A nanobody against a Dictyoglomus DUF86 domain-containing protein

The surface this nanobody covers is mostly helical, with a short strand and adjoining loops along one side. It mixes hydrophobic and polar side chains, and lysines and acidic residues lie around its edges.

The target sequence is: MIVKDRVKKLEEIINTLEELKNRFSLEDIKRNKITQWALKYGIYLCITGIGEIACGIIDERKLGNAKNYKECIALLGDNNILDKSSVEKLISYINIREMLKRSYIDVDLEKLYLLTEKLDFFKDLISKFKNFV

The starting nanobody is: EVQLVESGGGLVQAGGSLRLSCAASGSISEDSSVGWYRQAPGKQRVVVASIFVLDVTLYSNSVKGRFTISRDNAKNTVYLQMNSLKPEDTAVYYCWLNVGFRSDYWGQGTQVTVSS

Predicted complex (target, then binder):
Amino acid sequence: MIVKDRVKKLEEIINTLEELKNRFSLEDIKRNKITQWALKYGIYLCITGIGEIACGIIDERKLGNAKNYKECIALLGDNNILDKSSVEKLISYINIREMLKRSYIDVDLEKLYLLTEKLDFFKDLISKFKNFV
Amino acid sequence: EVQLVESGGGLVQAGGSLRLSCAASGSISEDSSVGWYRQAPGKQRVVVASIFVLDVTLYSNSVKGRFTISRDNAKNTVYLQMNSLKPEDTAVYYCWLNVGFRSDYWGQGTQVTVSS
């Protein structure tokens, strides 16, 4: 899948998370397991999509060798595509994704919900990525 | 590089409380990930609690409701308040800090022993 297609898919994921946020309050989500799964998996897919796009840019532009999403994001920083603050923030999001994969980890739903209030950061990131497609 | 030093461990009876502290030699930003891991004898080191960007907090199921992670970035310190301690919580507790791809830092650990 080329980077352009991955960006389009990420936009669809972000739009779905916005719909979830607009249709359900945090209290609604706390009472409904199905919406909790949708929130958790939607966040997981969003962060995964960012990692896939980062690695796609690295590969298409021959910007280095990377073994995982964190390496890909670091290389975007090394090549001045992302600033240091953005790289640190994305690494922290990758850490969240890694923890969400673990069955013995529980997340404070209120805190996870805060990520849906920061979707503008992800949209700005997409705009930057589109400059490289 | 950043050095992490844990303190506050010790021997406590079941049902008791302890507060662990982790002093960092460098700045902890709000974008940094911080956490506590523990390792019981003969077991793998596993996550206990973590704070990520936007204060996203995660707890292992075994400690949720009993342990509280917090941080004071002005003091470069991470805390773990441990209440209602159980013998199963006996382990070496390690502070963890991540500030970037190759910037994982670990403390030397502090022993927590919970007697029945």

Every structure here is a prediction, and every verdict on binding comes from assessing those modelled interfaces, with nothing measured. Numbering runs sequentially along each chain, not by an antibody scheme.

At the start, the binder's CDR2 lies across target Ile96, Met99 and Leu115, then pairs backbone to backbone with the strand at Asp106 and the neighbouring Asp108. CDR1 sits by target Glu88 and Ser92, while CDR3 reaches Asn95 and the helix carrying Lys70. Each step mutates the binder, starting from the best design so far, and is judged against that design.

The first step changes serine 32 to alanine and asparagine 98 to glutamine, and predicted affinity increases. Position 32, in CDR1, has no steady target contact either way. In CDR3, Asn98 hydrogen-bonded to target Asn95; the longer glutamine keeps that bond, reaches Lys70 and rests against Ile91. Binder Asn61 also gains a bond to the backbone of target Ser103. Glutamine's reach is a plausible explanation, though the mutations are not separated. Both are carried forward.

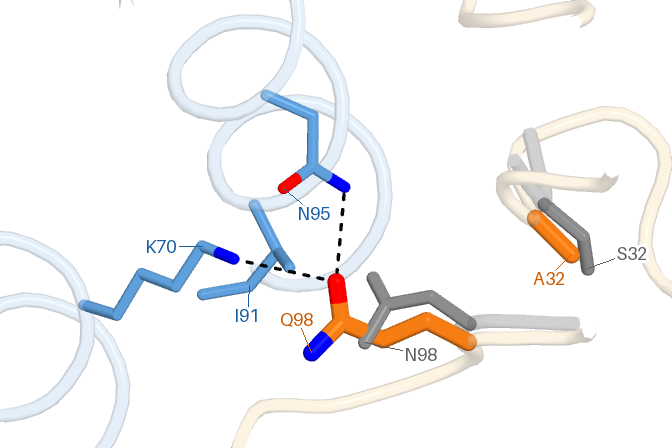
Asparagine 98 to glutamine and serine 32 to alanine near target Lys70, Ile91 and Asn95, with old side chains gray, new ones orange and target residues blue. Here and below, any dashes link polar atoms that lie close in one sampled model; only those that persist from model to model count as bonds in the text.

Changing valine 53 to phenylalanine is predicted to weaken binding greatly. This CDR2 valine nestled against target Lys89, Ser92 and Tyr93, with its backbone hydrogen-bonded to Ser92. The variant cannot be placed reliably on the target, so I can only infer that a ring is too bulky this close to the helix. Valine stays.

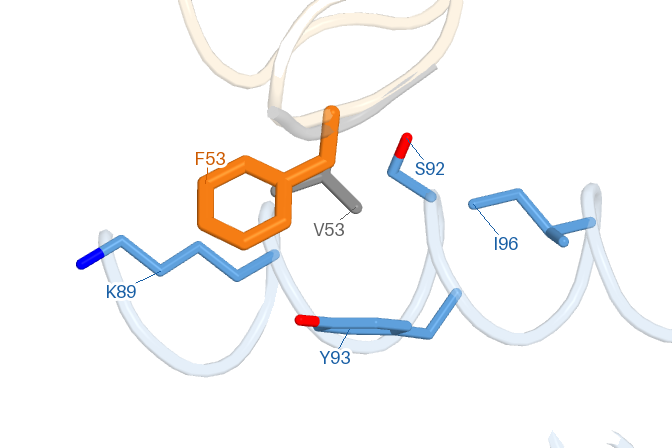
Valine 53 to phenylalanine, with target Lys89, Ser92, Tyr93 and Ile96.

With leucine 54 to aspartate and valine 99 to arginine, computed binding goes up. Leu54, in CDR2, lay against target Leu115 and Lys118. Aspartate retains those contacts, adding a salt bridge to Lys118 and a hydrogen bond to Tyr93. In CDR3, Val99 touched target Glu88, which the arginine only grazes. An acid beside a lysine makes chemical sense, but this pair cannot tell us which mutation matters. Both join the best design so far.

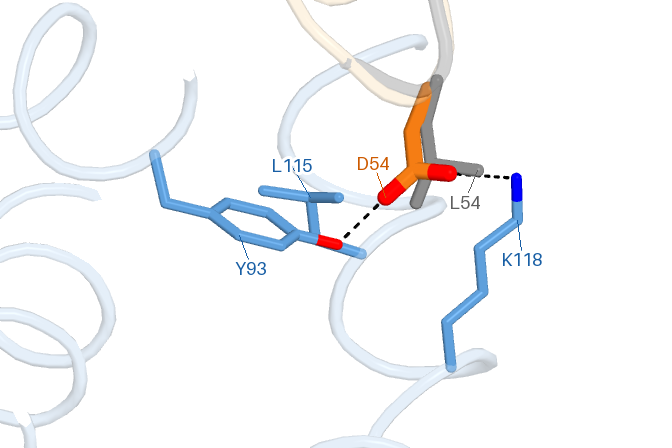
Leucine 54 to aspartate, with target Tyr93, Leu115 and Lys118.

Next come aspartate 54 to leucine and valine 56 to isoleucine, and the variant underperforms in silico. Position 54 gives up its bonds to target Tyr93 and Lys118. Ile56, also in CDR2, keeps valine's contacts with Ile96 and Leu115 and adds Lys111, which binder Asp55 stops touching. Either the lost polar bonds or the extra bulk could be responsible, and neither mutation is kept.

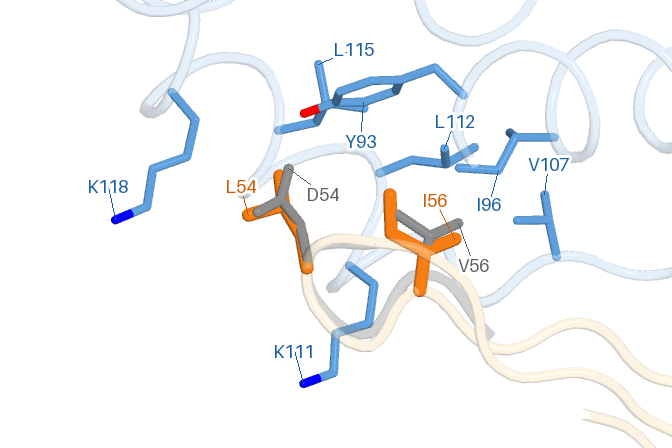
Aspartate 54 to leucine and valine 56 to isoleucine, with target Tyr93, Ile96, Lys111, Leu115 and Lys118.

Leucine 58 to methionine, together with glutamine 98 to threonine, decreases predicted affinity sharply. Leu58, in CDR2, sat against target Met99, Ile105 and Val107, and methionine extends further, to Ile96 and Leu100. Threonine hardly reaches target Asn95, to which the glutamine was hydrogen-bonded. Losing that bond may be costly, or methionine may crowd its site. The pair is dropped.

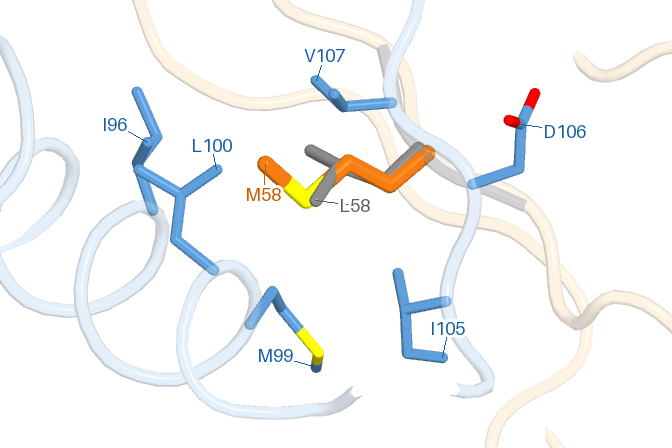
Leucine 58 to methionine, with target Ile96, Met99, Leu100, Ile105 and Val107.

Phenylalanine 101 to valine leaves computed binding about level. The CDR3 ring lay along target Lys70, Glu71 and Ala74; valine keeps Ala74 and touches Ile91 instead. A smaller hydrophobic group apparently serves as well here, but without a gain Phe101 remains.

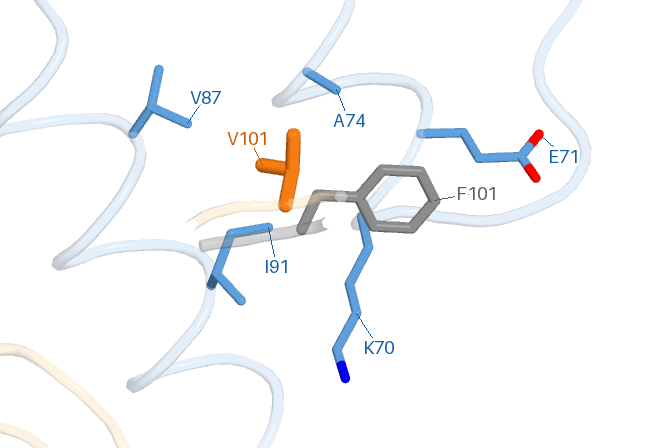
Phenylalanine 101 to valine, with target Lys70, Glu71, Ala74 and Ile91.

When leucine 58 and glutamine 98 both go to arginine, computed binding goes down steeply. No trustworthy complex emerges to compare with the old contacts. Arg58 would bring a long, charged chain to the hydrophobic patch of target Met99, Ile105 and Val107, while Arg98 would replace the partner of Asn95 and sit near the like-charged Lys70. Either could be disruptive, and both are discarded.

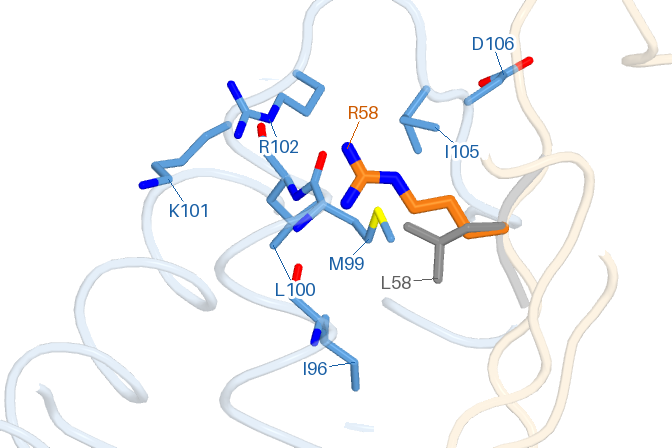
Leucine 58 to arginine, overlaid on the earlier design's pose, with target Ile96, Met99, Leu100 and Ile105.

Valine 56 to phenylalanine decreases predicted affinity. Valine touched target Ile96 and Leu115, and the ring adds Val107, Lys111 and Leu112. Its neighbours shift, however: although new backbone bonds appear, binder Thr57 loses its backbone pairing with target Asp108, and Asp54 leaves Leu115. The ring probably makes room by displacing CDR2, so its wider contact does not pay. Val56 is retained.

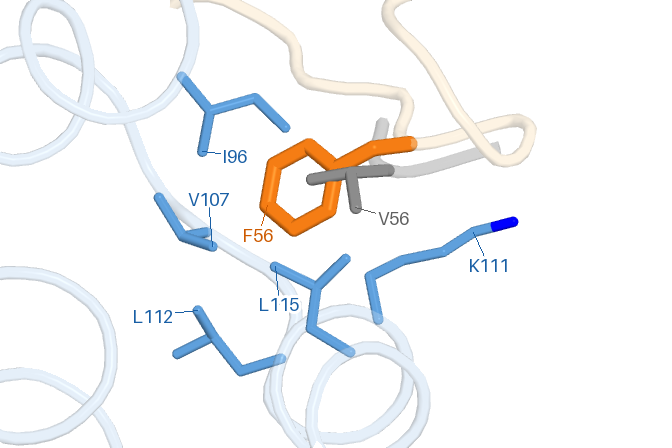
Valine 56 to phenylalanine, with target Ile96, Val107, Lys111, Leu112 and Leu115.

Leucine 58 to alanine outperforms the best design so far in silico. Alanine still touches target Met99 and Val107 but loses Ile105. Around it, binder Val56 gains contact with target Lys111, Thr57 adds a hydrogen bond to Asp108, and Lys64 forms a salt bridge with Asp106. My reading is that a small side chain lets this stretch settle against the target strand, which also fits the poor showing of the pairs containing methionine or arginine here. Ala58 is carried forward.

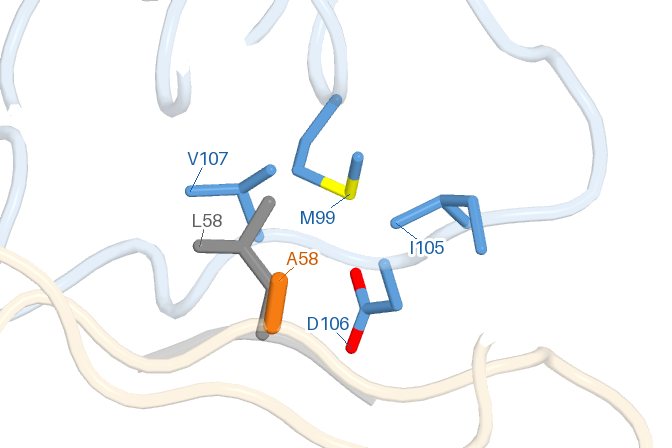
Leucine 58 to alanine, with target Met99, Ile105, Asp106 and Val107.

Aspartate 55 to glutamate with threonine 57 to valine makes no appreciable difference to predicted affinity. Either acid at this CDR2 position rests against target Lys111. Val57 lacks threonine's hydroxyl and loses the extra hydrogen bond to Asp108, but keeps the backbone pairing, which seems to be the more important part. Neither mutation is adopted.

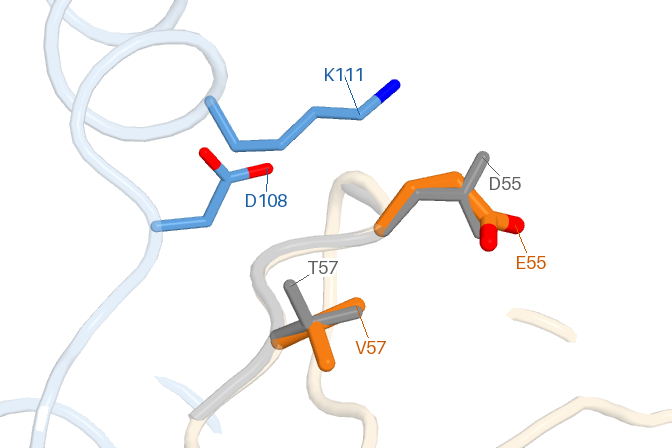
Threonine 57 to valine and aspartate 55 to glutamate, with target Asp108 and Lys111.

Serine 33 to arginine underperforms by a wide margin in silico. This CDR1 serine hydrogen-bonded to target Ser92 and Asn95, and the variant has no dependable predicted placement. A site where a short hydroxyl reaches both partners probably has no room for arginine. Serine stays.

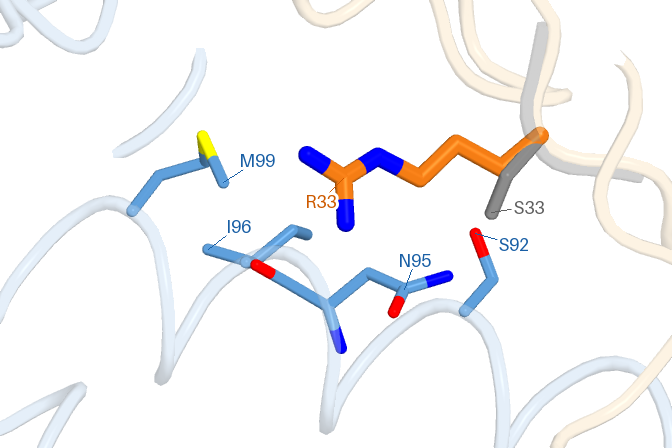
Serine 33 to arginine, superimposed on the earlier design's pose, with target Ser92, Asn95, Ile96 and Met99.

Combining serine 33 to asparagine with valine 56 to leucine is predicted to weaken binding severely. Asn33 still bonds to target Ser92 but no longer to Asn95, and nearby binder Ser29 and Asp31 lose hold of target Glu88. Leu56 trades target Leu115 for Leu112, and binder Asp54 also leaves Leu115. Both mutations enlarge residues at apparently tight sites, so either may be at fault. Neither is kept.

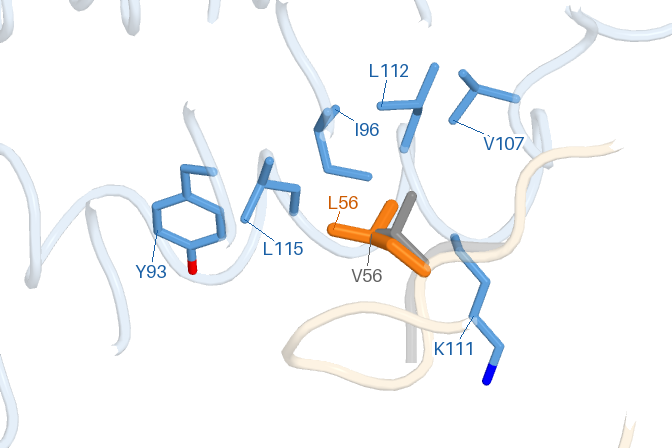
Valine 56 to leucine, with target Ile96, Lys111, Leu112 and Leu115.

After serine 29 to asparagine and aspartate 54 to serine, computed binding is essentially unchanged. Asn29, in CDR1, preserves the hydrogen bond to target Glu88. Ser54 replaces the salt bridge to Lys118 with a hydrogen bond and loses Tyr93 and Leu115. This suggests that the charge at 54 is dispensable. The best design so far stands.

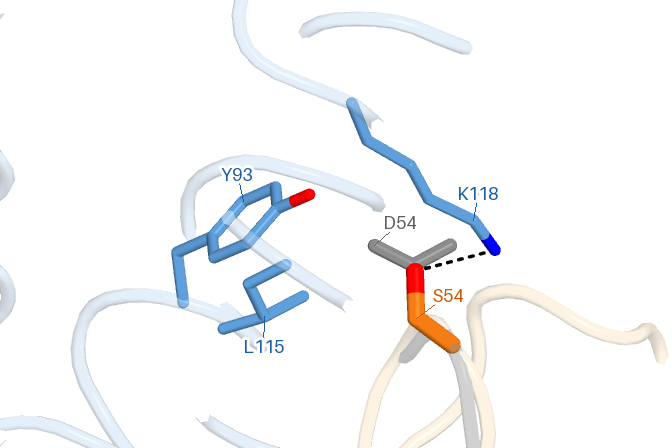
Aspartate 54 to serine, with target Tyr93, Leu115 and Lys118.

Aspartate 54 to leucine, this time alone, performs about equally in silico and is not adopted. Leucine forfeits the Tyr93 hydrogen bond and the salt bridge, but lies against target Leu115 and Lys118, perhaps compensating through nonpolar contact. This points to Ile56 as the likelier cause of the earlier loss, and casts doubt on crediting Asp54 for the gain it shared with Arg99. The background now includes Ala58, so both inferences are tentative.

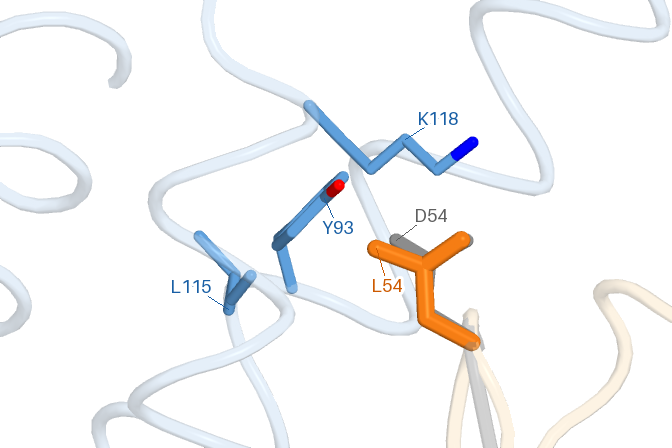
Aspartate 54 to leucine, with target Tyr93, Leu115 and Lys118.

Predicted affinity holds steady with aspartate 54 to asparagine and phenylalanine 101 to isoleucine. The neutral amide loses the salt bridge but still bonds to target Tyr93 and touches Leu115 and Lys118. Isoleucine covers Lys70, Glu71 and Ala74 as the ring did. Both positions again look permissive, and neither change is retained.

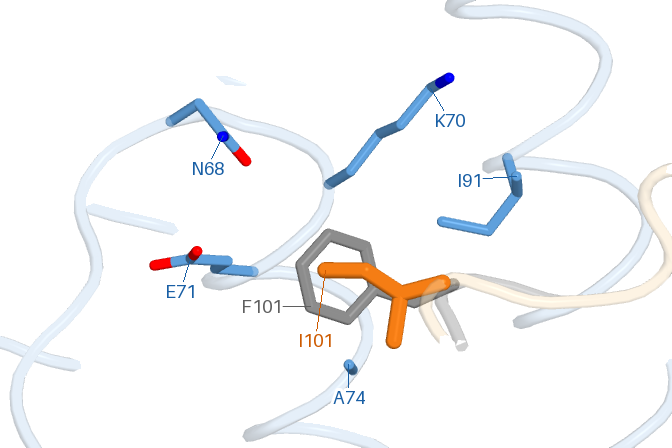
Phenylalanine 101 to isoleucine, with target Lys70, Glu71 and Ala74.

Serine 33 to aspartate plus phenylalanine 52 to aspartate sends computed binding far down. Ser33 bonded to target Ser92 and Asn95, while Phe52, in CDR2, covered Asn95, Ile96 and Met99. The variant finds no convincing position on the target. Removing the ring and burying acids on this uncharged patch is probably expensive, though the blame cannot be divided. Both are discarded.

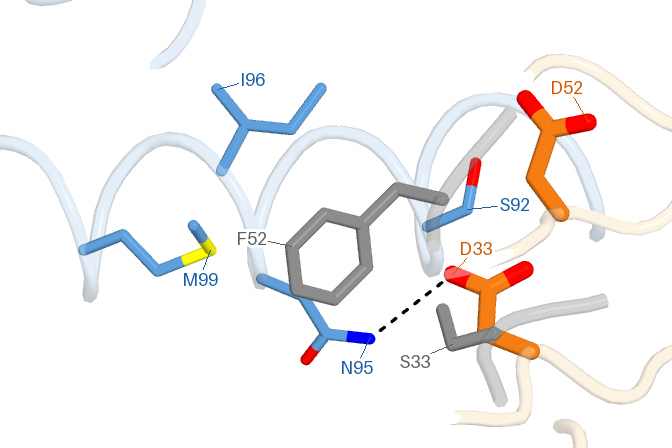
Phenylalanine 52 to aspartate and serine 33 to aspartate, laid over the earlier design's pose, with target Ser92, Asn95, Ile96 and Met99.

Aspartate 31 to asparagine is predicted neither to strengthen nor to weaken binding noticeably. This CDR1 aspartate sat against target Lys89 and the like-charged Glu88. Asparagine keeps both contacts, removes the repulsion and bonds to Ser85. The contacts do not explain why this brings no gain, and Asp31 remains.

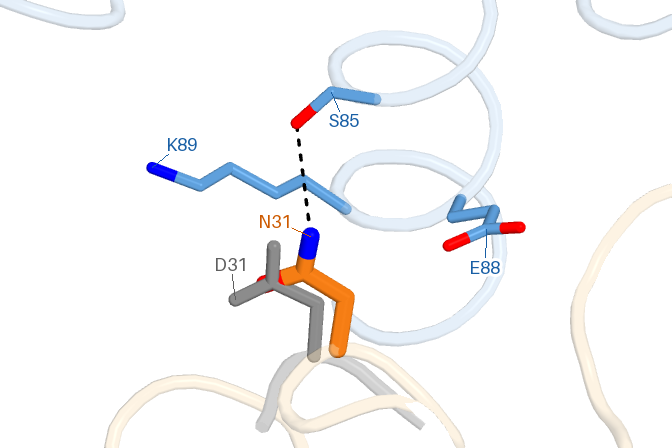
Aspartate 31 to asparagine, with target Ser85, Glu88 and Lys89.

The best design overall carries serine 32 to alanine, leucine 54 to aspartate, leucine 58 to alanine, asparagine 98 to glutamine and valine 99 to arginine. Its interface is modelled with confidence, and its predicted affinity is far above that of the starting nanobody.

Its sequence is: EVQLVESGGGLVQAGGSLRLSCAASGSISEDASVGWYRQAPGKQRVVVASIFVDDVTAYSNSVKGRFTISRDNAKNTVYLQMNSLKPEDTAVYYCWLQRGFRSDYWGQGTQVTVSS

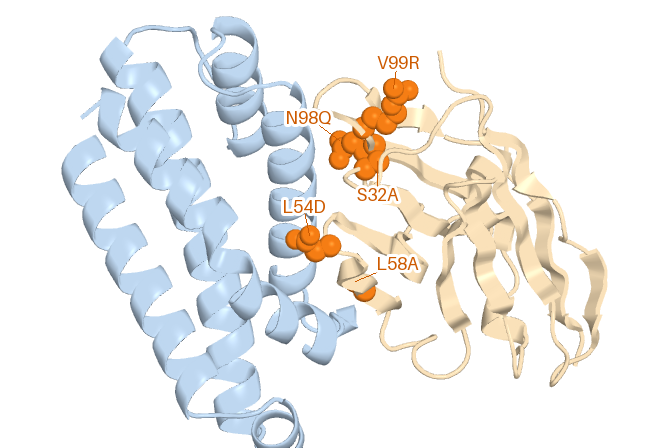
The whole final complex, with the target pale blue, the binder pale orange and side chains that differ from the start as orange spheres.

For this target, the predictions favor a close fit over added bulk. On the central helix they favor binder Ser33 bonding to target Ser92 and Asn95, a compact Val53 against Ser92 and Tyr93, and Gln98 reaching Asn95 and Lys70. Phe52 supplies hydrophobic cover for target Ile96 and Met99, although it and Gln98 are only tested alongside other mutations. Along the target strand, they favor valine at binder position 56 and alanine at 58, with the backbones of binder Thr57, Tyr59 and Asn61 paired to target Asp108, Asp106 and Tyr104.

The edges allow more choice: binder position 54 accepts acidic, neutral polar or aliphatic residues, 101 accepts aromatic or aliphatic ones, and 29, 31, 55 and 57 tolerate modest swaps. What the predictions argue against is enlarging positions 33, 53, 56 or 58, putting charge on the patch around target Ile96 and Met99, and gaining side-chain contact at the expense of the backbone pairing.